# Side-chain replacements in a nanobody against a blue copper protein-like target

The target is a blue copper protein-like protein from Solanales.

Target sequence: MASSSTTKFLCLFLILGLASPSLATEHVVGDLLGWNLLVDFNAWASARVFKVGDTLRFNYLPLVHNVVRLPNEASLLNCITDTKLFIDGSGSTSFALNQIGDFYFCSSLFTDCLLNLKMKVSVVA

Starting nanobody, numbered sequentially along the chain: QVQLVESGGGLVQAGGSLRLSCVVSGSVLIVITMGWYRQAPGKQRELVAAIVLTSRTYYVDSVKGRFTISKDNAKKTVYLQMNSLKPEDTADYFCNLRYLNGLFFNVWGQGTQVTVSS

All structures and binding outcomes here are computed predictions rather than measurements.

## Y58V

If Y58V is made in CDR2, the binder is predicted to bind the target about equally well. Y58 rests against target L114 and L115. Valine keeps the L115 contact, while the binder's framework residue L47 picks up L114, which may compensate for the missing ring. The starting design remains the parent sequence, the one on which further replacements are made.

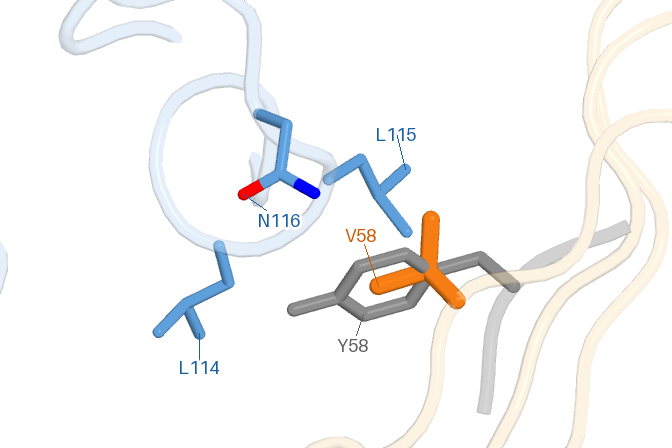
Y58V beside target L114, L115 and N116, with the old side chain in gray, the new one in orange and target residues in blue. Each close-up shows one of several predicted models, with close polar atoms joined by dashes; the text counts only contacts that most of the models share.

## Y58G and F104I

Y58G with F104I probably gives looser binding than the parent sequence in the model. In the parent, Y58 meets target L114 and L115, and F104 in CDR3 lies against target V64 and F110. The variant cannot be placed reliably. Both replacements remove hydrophobic surface, so either could be responsible, and neither is kept.

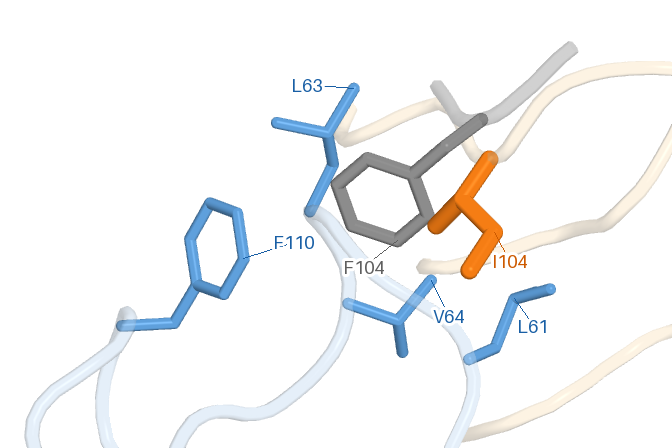
F104I laid onto the parent's pose, near target L61, L63, V64 and F110.

## L100E and F104E

With L100E and F104E on the binder, predicted affinity decreases relative to the parent sequence. These CDR3 positions cover a nonpolar patch, L100 against target L61 and F104 against target V64 and F110. No dependable pose emerges for the variant. Burying carboxylates there would plausibly cost hydration with little return, though the two effects cannot be separated. The parent stands.

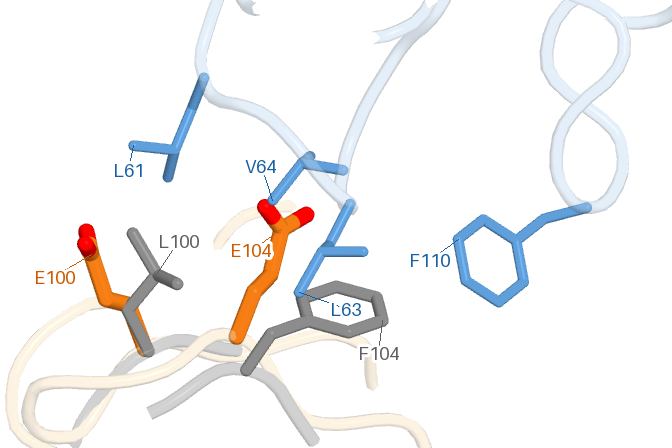
L100E and F104E superimposed on the parent's pose, with target L61, L63, V64 and F110.

## T33R and F104L

The T33R and F104L variant is expected to bind less tightly than the parent sequence. T33 in CDR1 only grazes target L37 and L115, and the new contacts are uncertain. A long, charged arginine may fit poorly beside those leucines, or leucine at 104 may cover target V64 and F110 less well than a ring. Both are dropped.

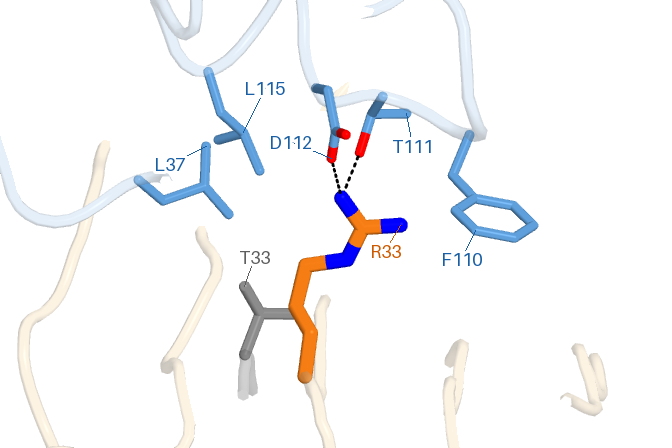
T33R among target L37, F110, T111, D112 and L115.

## L53S

For L53S, the predicted binding verdict is strongly favorable. L53 in CDR2 presses against target L38, whereas serine only brushes it. The reduced contact does not itself explain the gain. Perhaps leucine crowds this edge of the interface, and a small polar residue lets the loop settle. This design becomes the parent sequence.

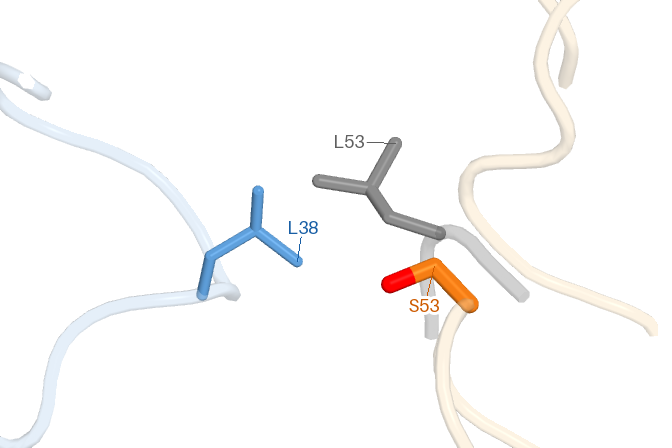
L53S next to target L38.

## N106F

If N106F is made, the binder is predicted to bind far worse than the parent sequence. N106 in CDR3 makes only glancing contact with target F110. Pairing two aromatic rings might seem attractive, but the variant has no reliable bound arrangement. There may be too little room for a ring, or asparagine may support the loop's shape. N106 stays.

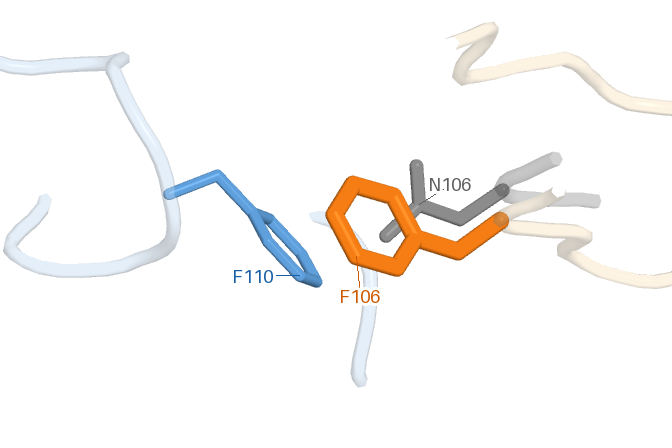
N106F next to target F110.

## F104L and N106D

F104L with N106D is modelled as probably much looser than the parent sequence. The pair removes the ring that meets target V64 and F110 and adds a negative charge at the fringe of F110. Where the new side chains sit is unresolved. F104L has now appeared in two poorer designs, but never alone, so its share is unknown. The parent is unchanged.

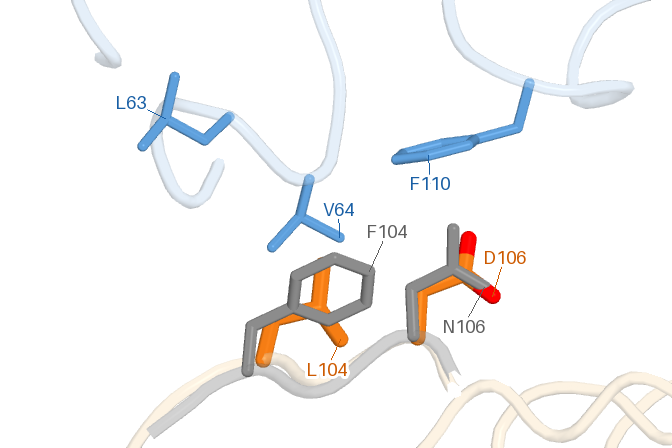
F104L and N106D overlaid on the parent's pose, near target L63, V64 and F110.

## L100F

With L100F on the binder, computed affinity falls far below that of the parent sequence. L100 sits against target L61, while the phenylalanine variant finds no convincing placement. Both side chains are nonpolar, so the result suggests that shape matters: a broad, rigid ring may not fit where a branched aliphatic chain does. Leucine is retained.

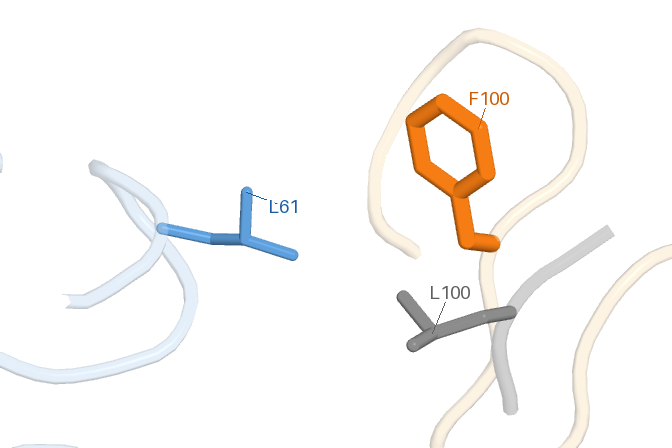
L100F beside target L61.

## I32V and S53M

The I32V and S53M variant is expected to bind much less tightly than the parent sequence. I32 in CDR1 lightly touches target L37 and V64, as S53 does target L38. The variant's contacts cannot be assigned. Renewed bulk at 53 would fit the earlier advantage of serine over leucine, but shortening I32 may also contribute. Neither replacement is carried forward.

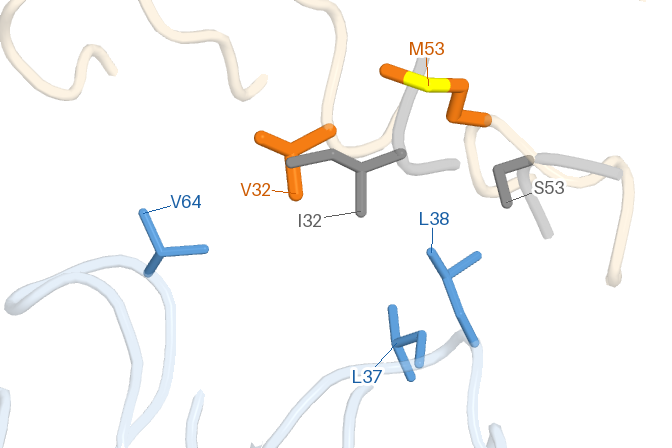
I32V and S53M with target L37, L38 and V64.

## V52A and Y58V

For V52A with Y58V, the computed verdict on binding is strongly favorable. In the parent's CDR2, V52 contacts target L37 and L115, whereas alanine only skims L115. V58 reaches target L114 and L115, just as tyrosine does.

The surrounding contacts shift. Binder A50 now meets target T111, and binder R56 lies along target L115 and N116. In the framework, Y37 loses its hydrogen bond and packing with target T111, and L47 leaves target L115. Smaller side chains may let CDR2 seat more closely. Y58V alone is neutral in the starting design, which hints at a role for V52A or the combination, but V52A is not tested alone. This design, which also carries L53S, becomes the parent sequence.

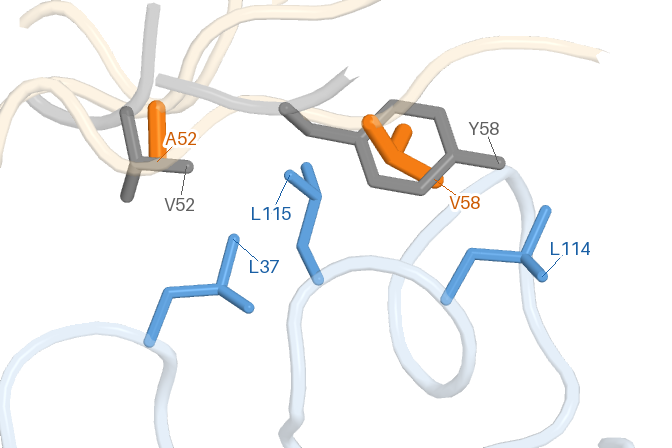
V52A and Y58V with target L37, L114 and L115.

## R98V

If R98V is made, the binder is expected to bind far worse than the parent sequence. R98 in CDR3 lies against target F110. Its salt bridge to target D112 in the starting design is absent from this parent. The valine variant yields no trustworthy pose, possibly because it lacks the reach that lets arginine lie along an aromatic ring. R98 is kept.

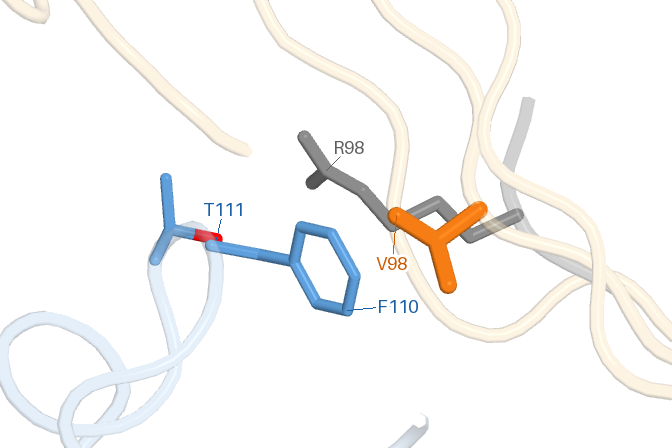
R98V near target F110 and T111.

## A50Q

A50Q is predicted to give much looser binding than the parent sequence. The methyl group of A50 in CDR2 sits directly against target T111, and the glutamine variant cannot be positioned with confidence. A longer polar side chain probably cannot be accommodated where the chains approach so closely. Alanine remains.

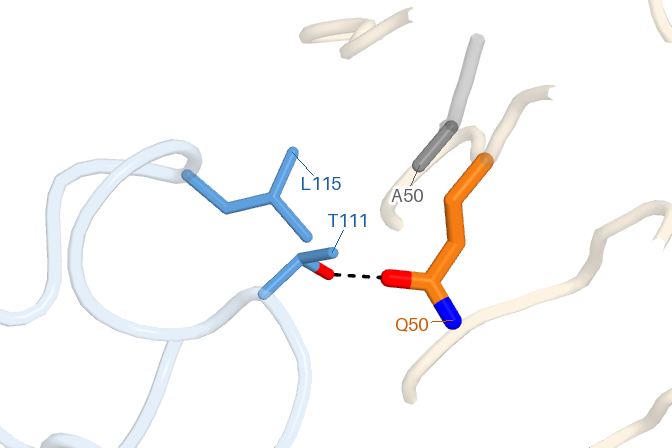
A50Q near target T111 and L115.

## A50V and R56G

With A50V and R56G in CDR2, modelled affinity drops sharply relative to the parent sequence. V50 keeps target T111 and adds target L115, against which binder A52 now also rests. G56, however, gives up arginine's packing with target L115 and N116, leaving only a faint touch on L115. That loss, a more flexible backbone or crowding at 50 could each outweigh the added contacts. The pair is not adopted.

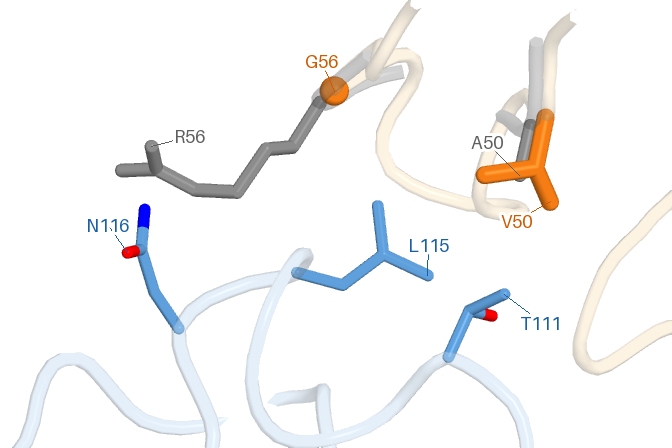
A50V and R56G with target T111, L115 and N116.

## T54N

The T54N variant is expected to bind about as well as the parent sequence. Threonine and asparagine at this CDR2 position both meet target L38, suggesting that either small polar residue serves. Binder I32 gains packing with target V64, and binder F104 with target L63, without a clear benefit. The parent keeps T54.

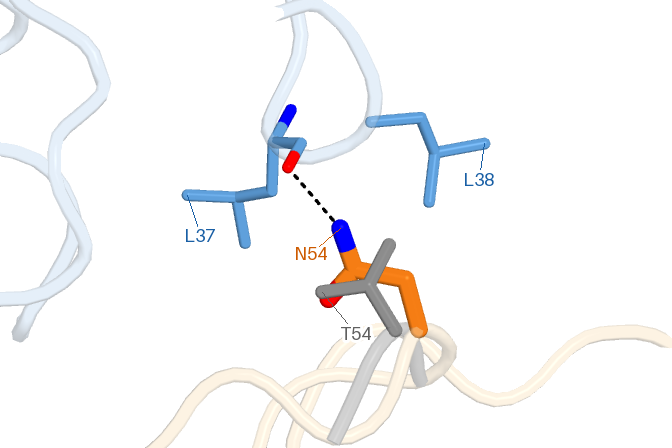
T54N beside target L37 and L38.

## F104Y

For F104Y, the predicted binding verdict is neutral. Phenylalanine contacts target V64 and F110, whereas tyrosine contacts target L63 and V64, and binder N106 takes up F110. An aromatic ring thus still covers the nonpolar patch, which may be why the added hydroxyl is tolerated. The parent keeps F104.

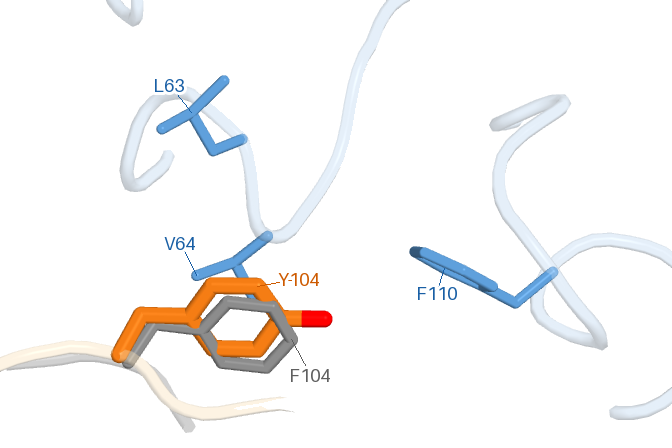
F104Y with target L63, V64 and F110.

## I32W

If I32W is made, the binder is predicted to bind far worse than the parent sequence. I32 has only marginal contact with target L37 and V64, and the tryptophan variant has no well-defined pose. Light contact need not mean spare room, and the large indole may clash or distort CDR1. The replacement is not kept.

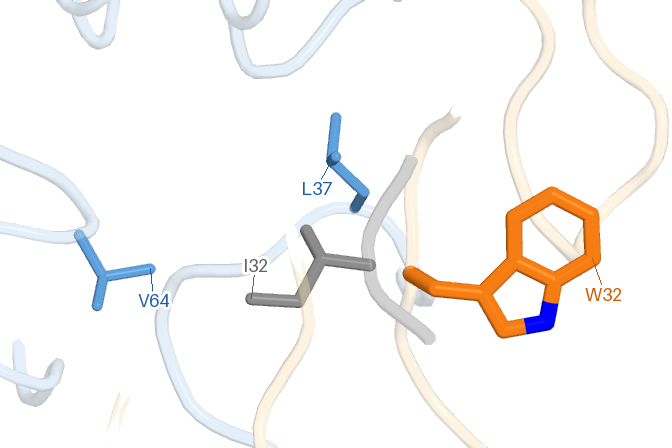
I32W near target L37 and V64.

## The design carrying V52A, L53S and Y58V

The best design of the series combines V52A, L53S and Y58V. It is predicted to bind far better than the starting nanobody, and its interface is modelled with confidence.

Final sequence: QVQLVESGGGLVQAGGSLRLSCVVSGSVLIVITMGWYRQAPGKQRELVAAIASTSRTVYVDSVKGRFTISKDNAKKTVYLQMNSLKPEDTADYFCNLRYLNGLFFNVWGQGTQVTVSS

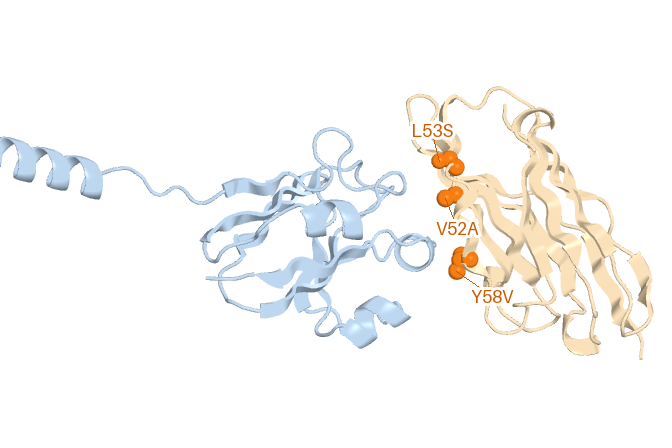
The whole final complex, with the target in pale blue, the binder in pale orange and the side chains that differ from the start as orange spheres.

## What this target wants from a binder

The predictions favor close, uncrowded packing over a largely nonpolar site. In CDR3, R98 meets target F110, L100 meets target L61, and F104 spans target V64 and F110, all in target loops. The preferred side chains appear to be long at 98, aliphatic at 100 and aromatic at 104, although nonaromatic residues at 104 are tested only alongside other replacements.

Elsewhere, binder L47 and A50 meet target T111, and T54 meets target L38. Binder V58 covers the target's helical L114 and L115, while R56 lies along target L115 and N116. Here the predictions favor alanine at 50, serine at 53, threonine or asparagine at 54, and alanine at 52 together with valine at 58. Keeping arginine at 56 is the safer choice, on the evidence of a paired replacement.

The predictions disfavor large rings at binder positions 32, 100 and 106, glutamine at 50 and valine at 98. Designs that put acidic residues against the nonpolar patch, or glycine at 56 or 58, also fare worse, though each contains more than one replacement. Against this target, added hydrophobic bulk is no guarantee of better predicted binding, and the gains come with smaller side chains in CDR2.